Designing a minibinder for a Capnocytophaga DUF3467 protein

A lone aspartate sits among the largely nonpolar side chains of this site, a patch of β-strands and loops on a DUF3467 domain-containing protein from Capnocytophaga. The binder has 80 residues. All structures here are computed, and every verdict on binding is a prediction, not a measurement.

Target: MEKVTKKEINIEIDDKVASGTYANMVVVNHSDSEFVLDFISIMPGMPKARVVSRMILSPQHAKELMQNLSSNLYQFEHDKELPTDEEVFGKQAHFSTSGEA

Starting binder: SPGSGQLVLILVNLDMELDDEVVKTLLDTIKEYVSQAAEGSEVVVVITLVKDKISPENLAKIRRTLRELGVEFEIDLVDN

Modelled complex:
């Protein structure tokens, strides 16, 4: 029996989405059982801020996003010359993302 | 346990001139999210601004407004 390849991912992206959207404010909130992330753009000359994207995630998906972002940021910082350790480690709490007490 | 609050996190990173109009838009936006927060929620606001792009008067206005809203906040001033 031959396994159907699961690695063929058909991803389509609208041109508007592919260009990305400027955001300089993020509000993280939740309702009953979902996390809501509002990405907001504040622009000079615009009298109101604009919510440019609202993402709705399950709590588990939001947790996984946080963990993966942290891992990616850690790798990003290790691909560059490290800042002074005293400034980084002396003032930071450890991330506790695994649900440990 | 009854009364468990939500955490609302508002993250702001502005790399632009913060004249009176931008500051008003920022604060009005924050006020709207604070007013819509569920009862008992803790609201935390973290703001990163460019030091040379905001006047001391507007910085004080931001601090005062956040204090009056009763939110926990941190303002980081960065160069460039």
């Amino acid at each position: 029996m031959e396994k159907v390849t699961k690695k063929e991912i058909n991803i389509e992206i609208d041109d508007k989405v592919a260009s990305g959207t400027y955001a300089n404010m993020v509000v993280v909130n939740h309702s009953d059982s979902e996390f809501v992330l509002d990405f907001i753009s504040i622009m000079p000359g615009m009298p109101k801020a604009r919510v440019v994207s609202r993402m709705i995630l399950s709590p588990q998906h939001a947790k996984e996003l946080m963990q993966n972002l942290s891992s990616n940021l850690y790798q990003f910082e290790h691909d560059k010359e490290l800042p002074t350790d005293e400034e980084v480690f002396g003032k930071q709490a450890h991330f506790s993302t695994s649900g440990e007490a | 346990s009854p009364g468990s609050g939500q955490l609302v996190l508002i993250l702001v990173n502005l790399d632009m001139e913060l004249d009176d109009e931008v500051v008003k838009t920022l604060l009005d936006t924050i006020k709207e999210y604070v007013s819509q927060a569920a009862e008992g929620s803790e609201v935390v606001v973290v703001i990163t601004l460019v030091k040379d792009k905001i006047s001391p008067e507007n910085l004080a206005k931001i601090r005062r407004t956040l204090r009056e809203l009763g939110v926990e906040f941190e303002i980081d001033l960065v160069d460039n």

The binder's first strand pairs with the target strand at N24, V26 and V28. Its first helix lies across target M25, V27, I40 and the aspartate, D38, and reaches the target loop from I42 to A49. Swaps always name binder residues, and each variant is built on, and compared with, the best design so far.

Variant 1. Q6→M + Y33→M. Loop residue Q6 rests on target H30, while helix residue Y33 covers target V27, D38 and I40 and hydrogen-bonds to D38. The modelled interaction gets weaker. M6 finds no steady partner and M33 keeps only V27, so lost contacts at either position could be responsible.

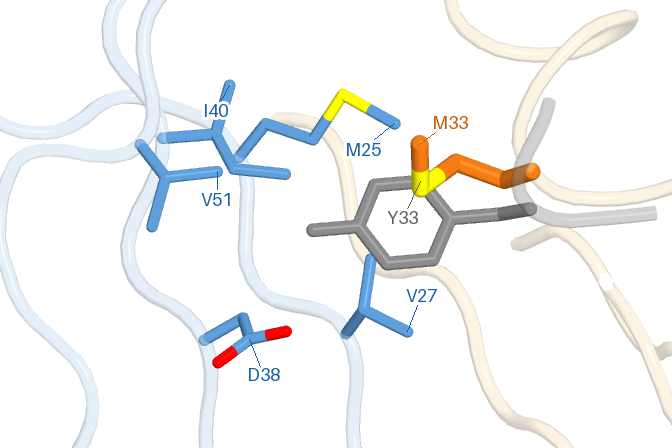
Y33→M near target V27, D38 and I40, with the old side chain gray, the new one orange and target residues blue. The close-ups each come from a single predicted structure, whose polar contacts are dashed; some don't hold up in repeat predictions, and the text doesn't count them.

Variant 2. L11→E + L14→K. On the strand, L11 pairs its backbone with target V26, and L14 leans on target N24. The predicted effect is negative. E11 only grazes N24, K14 has no steady contact, and backbone bonds to target V26 and V28 disappear. Charged side chains here may unsettle the strand pairing.

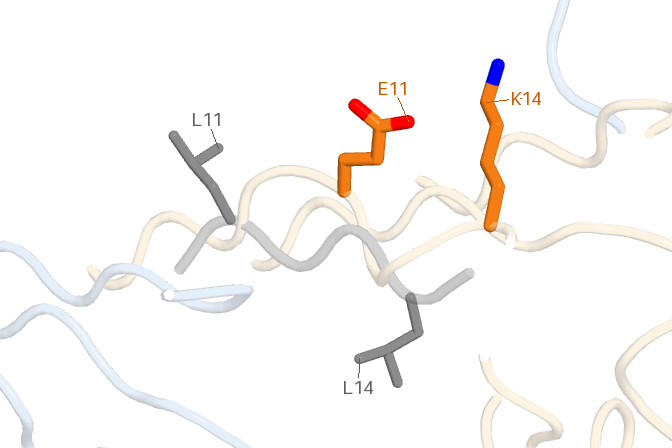
L11→E + L14→K, with the old binder laid onto the new pose.

Variant 3. L9→E + L26→F. Strand residue L9 makes a backbone hydrogen bond with target V28, and helix residue L26 sits against target I42. The modelled interaction stays about the same, and neither swap is kept. Both contacts survive, suggesting that position 9 works through its backbone and can tolerate a charge.

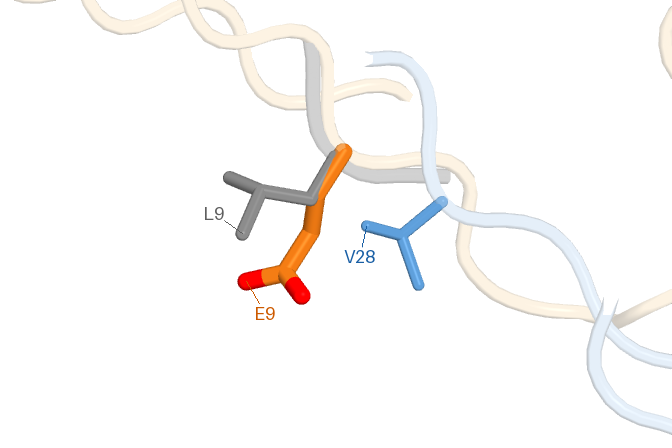
L9→E beside target V28.

Variant 4. V8→I + Y33→F. Strand residue V8 skims target V27, V28 and N29; Y33 bonds to target D38. The modelled interaction weakens. I8 settles against N29, and F33 retains target V27 and I40 but loses D38. The missing hydroxyl is a plausible cause, though I8 may contribute.

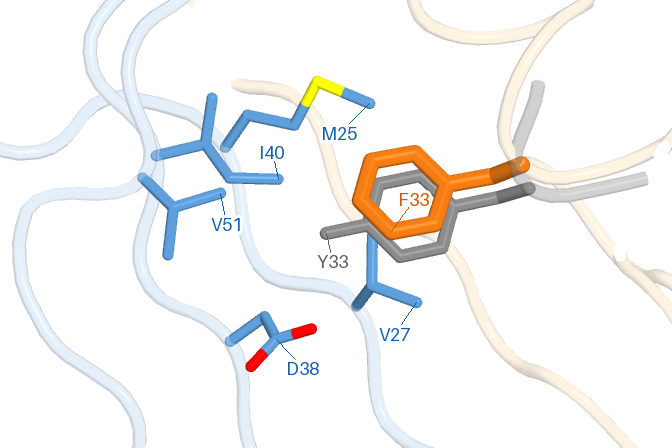
Y33→F near target V27, D38 and I40.

Variant 5. E21→G + T25→A. In the helix, E21 brushes target G45, while T25 bonds to the backbone of target P47 and lies against K48 and A49. The predicted effect is roughly neutral, and the swaps are dropped. G21 has no steady contact and A25 only grazes the loop, so threonine's hydrogen bond seems dispensable.

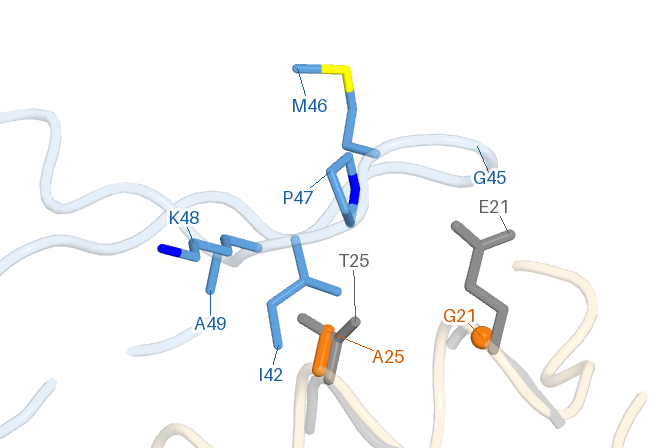
E21→G + T25→A along the target loop from G45 to A49.

Variant 6. L7→Y + L9→T. Strand residue L7 lightly touches target V28 and H30, and L9 pairs with V28. The modelled interaction gets stronger, making this the best design so far. Y7 is still only in light contact, T9 keeps the backbone bond, and binder I10 now also meets target M25. Threonine's preference for β-strands may help, but neither swap can be credited separately.

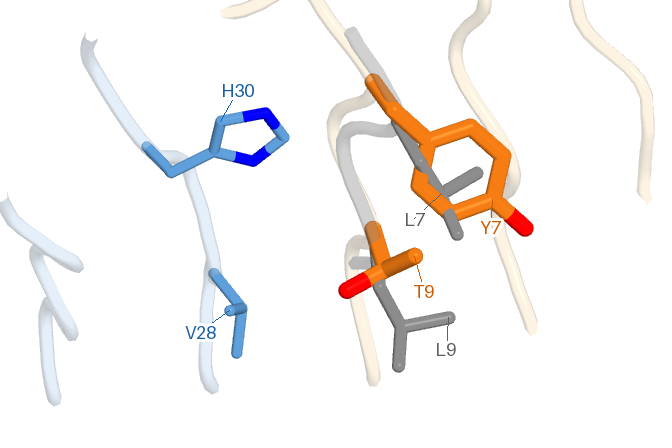
L7→Y + L9→T near target V28 and H30.

Variant 7. L11→A + T25→V. L11 pairs with target V26, and T25 touches the target loop at P47, K48 and A49. The predicted effect is positive, and both swaps join Y7 and T9 in the best design so far. A11 preserves the pairing, while V25 trades the hydrogen bond to P47 for packing. Valine, shaped like threonine but nonpolar, may suit the proline and alanine there, though the gain could also come from A11.

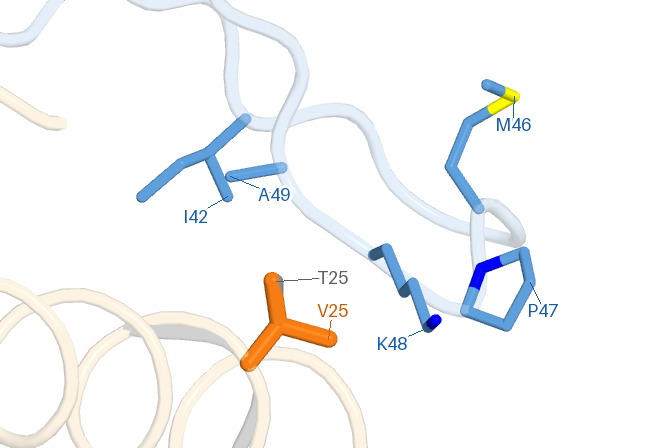
T25→V against target P47, K48 and A49.

Variant 8. L14→I + Y33→F. L14 rests on target N24, and Y33 spans target V27, D38 and I40. The modelled interaction gets much weaker. Both new side chains keep the same neighbours, but the hydrogen bond to D38 is gone. That points again to the hydroxyl, although isoleucine's different branching may add to the cost.

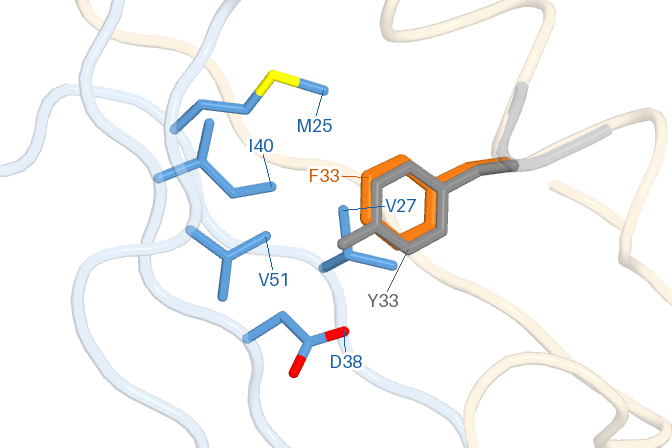
Y33→F among target V27, D38 and I40.

Variant 9. V8→K + V25→W. V8 skims target V27 to N29, and binder V25 sits against target P47 to A49. The predicted effect is strongly negative. K8 lies on V27 and N29, while W25 spreads over target G45 to K48 and bonds to the P47 backbone. The binder shifts, perhaps to accommodate the bulky indole, and the added contacts do not compensate.

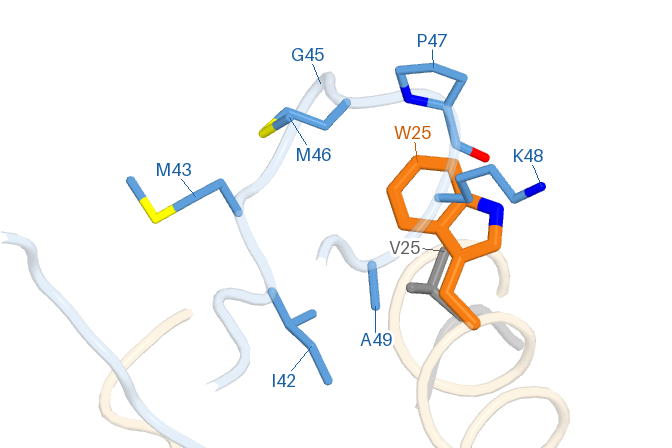
V25→W at the target loop from G45 to A49.

Variant 10. I10→V + L26→Q. Strand residue I10 lies on target M25 and V27, and L26 on target I42. The modelled interaction weakens sharply. V10 hardly reaches its partners, Q26 stays on I42, and binder N13 loses its backbone bond to target N24. A shorter side chain and a polar amide probably both fit this nonpolar surface less well.

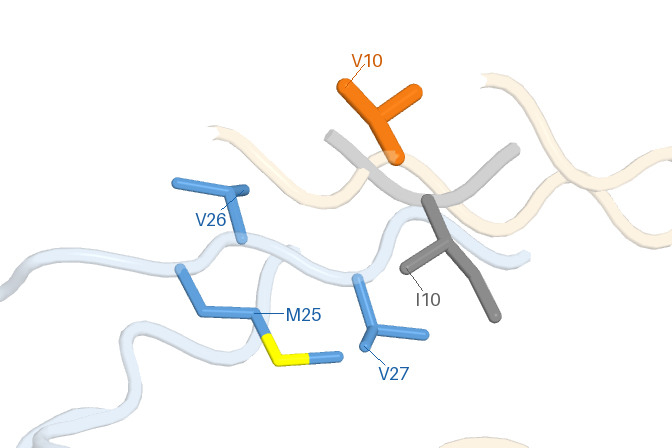
I10→V beside target M25, V26 and V27.

Variant 11. A11→M + Y33→T. A11 pairs with target V26; Y33 reaches target V27, D38 and I40. The predicted effect is negative. M11 maintains the pairing, but T33 touches only V27. Threonine has a hydroxyl too, yet it appears too short to deliver it to D38.

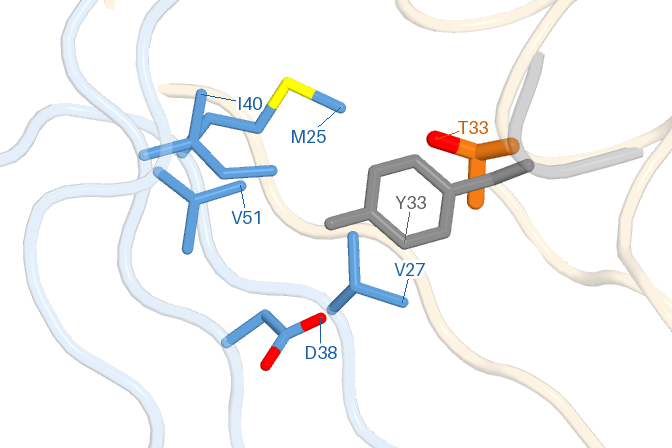
Y33→T near target V27, D38 and I40.

Variant 12. I10→P + L26→Y. I10 covers target M25 and V27, and L26 meets target I42. A much weaker modelled interaction results. Y26 contacts M25 and I42, but P10 merely brushes target V26, the binder moves, and backbone bonds to target V26 and V28 break. Proline, with its constrained backbone and no amide hydrogen, likely disrupts the strand.

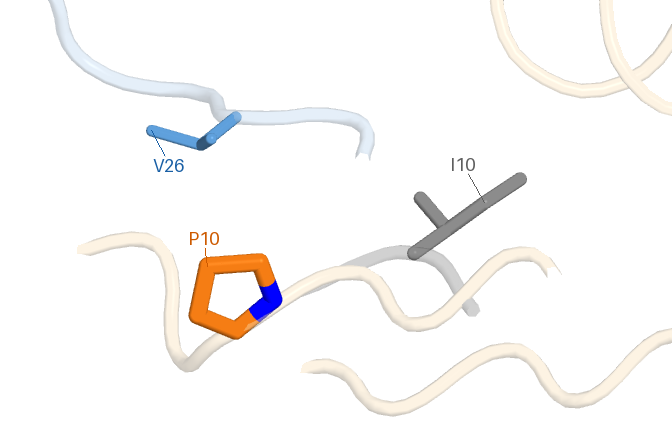
I10→P near target V26, with the old binder laid onto the new pose.

Variant 13. Y7→H + M16→L. Y7 grazes target V28 to H30, and loop residue M16 rests on target P44. The predicted effect is large and negative. H7 moves against H30, while L16 only skims P44 and its surroundings. Methionine's longer reach may matter, but these modest contact changes do not fully explain the drop.

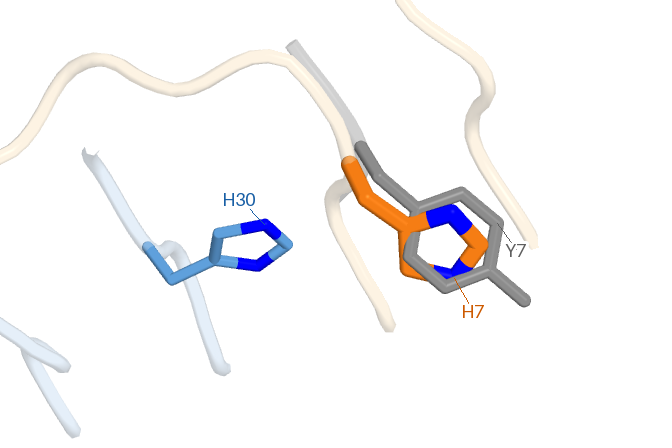
Y7→H beside target H30.

Variant 14. S4→R + T9→S. Loop residue S4 has no steady target contact, and T9 pairs with target V28. The modelled interaction is essentially unchanged, so the best design so far stands. R4 also finds no partner and S9 keeps the pairing, consistent with neither side chain doing much at the interface.

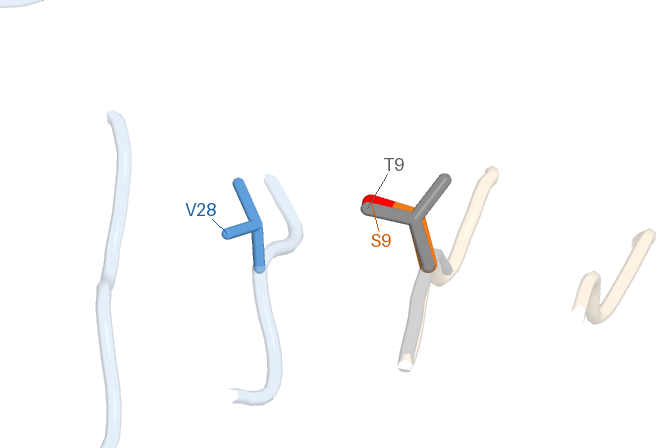
T9→S beside target V28.

Variant 15. I10→A + L14→K. I10 sits on target M25 and V27, and L14 on target N24. The modelled interaction becomes far weaker. A10 keeps only M25, and K14 loses contact. The binder shifts, giving up backbone bonds to target V26 and V28 while its N-terminal loop catches target H30. The two original side chains may help hold the strand in place.

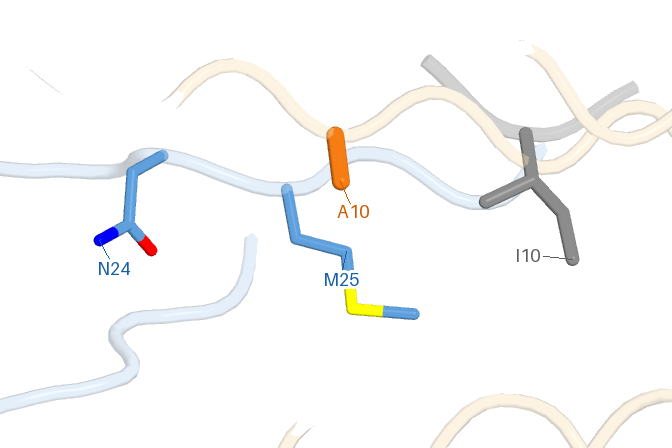
I10→A near target N24 and M25, with the old binder laid onto the new pose.

Variant 16. I10→V + E21→H. I10 contacts target M25 and V27, while E21 brushes target G45. The predicted effect is negative. This time V10 retains both partners, and H21 bonds to the backbone of target M46, but binder V25 loses target P47. Slightly less bulk at position 10 or a disturbed fit at the loop could be responsible.

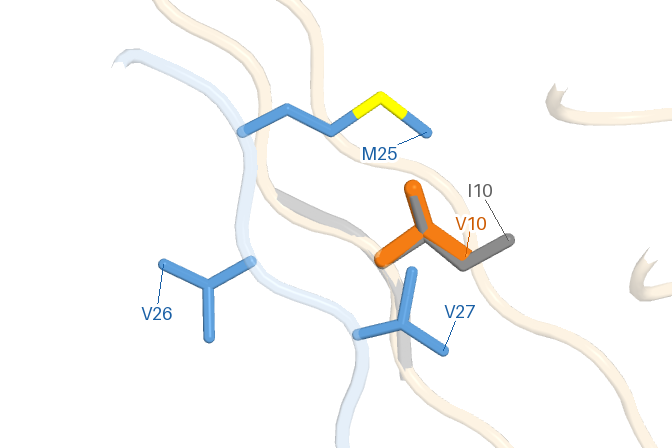
I10→V beside target M25 and V27, with the old binder laid onto the new pose.

Variant 17. I10→Y + A11→F. I10 lies on target M25 and V27, and A11 pairs with target V26. The modelled interaction gets much weaker. Those contacts persist, and F11 adds target V28. The aromatic rings may crowd the paired strands, but the contacts themselves offer no explanation.

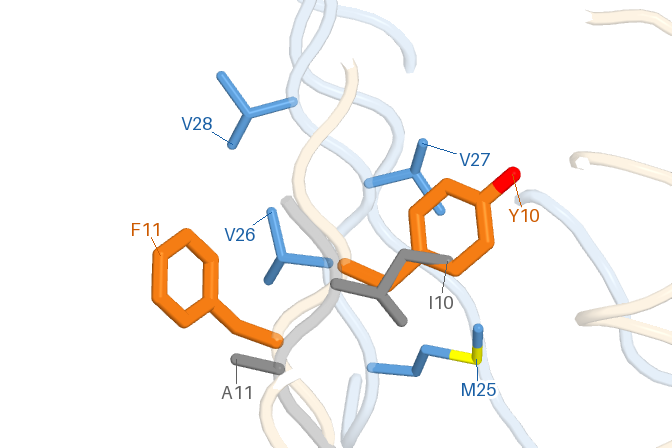
I10→Y + A11→F along target M25 to V28.

Variant 18. E21→R + Y33→N. E21 lightly touches target G45, and Y33 covers target V27 and I40 while bonding to D38. The predicted effect is strongly negative. R21 has no steady partner and N33 keeps only V27. Asparagine can donate a hydrogen bond but probably lacks the length and surface to replace tyrosine.

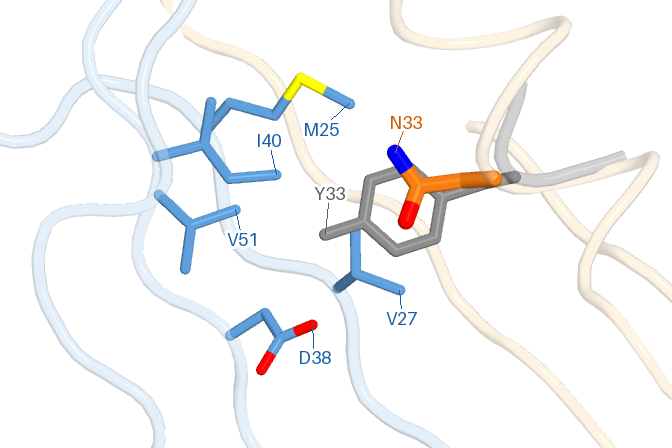
Y33→N near target V27, D38 and I40.

The best design overall is variant 7, carrying L7→Y + L9→T + L11→A + T25→V. Its modelled interaction is much stronger than that of the starting binder, and its interface is predicted with confidence.

Final binder: SPGSGQYVTIAVNLDMELDDEVVKVLLDTIKEYVSQAAEGSEVVVVITLVKDKISPENLAKIRRTLRELGVEFEIDLVDN

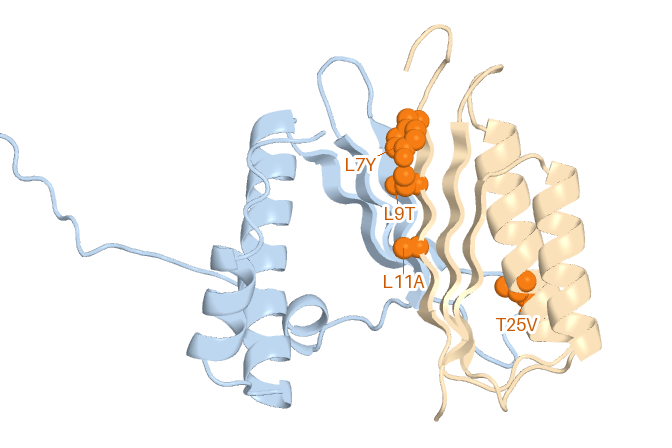
The final complex, with the target pale blue, the binder pale orange and side chains that differ from the start as orange spheres.

The predictions favor a binder strand whose positions 9, 11 and 13 pair with target V28, V26 and N24. Position 9 accepts varied side chains, and alanine suffices at 11. Nonpolar side chains support this pairing: isoleucine at 10 over target M25 and V27, valine at 12 on M25, leucine at 14 on N24, and methionine at 16 on target P44.

On the helix, they favor tyrosine at 33, whose ring covers target V27 and I40 while its hydroxyl reaches D38. A compact valine at 25 suits target P47 to A49, leucine or phenylalanine at 26 meets target I42, and T29 rests on target M25 and A49.

Since swaps came in pairs, blame on any single one is an inference. Still, the predictions argue against replacing I10 or Y33, putting proline in the strand, adding charge at 11 or 14, and placing bulky rings at 11 or 25.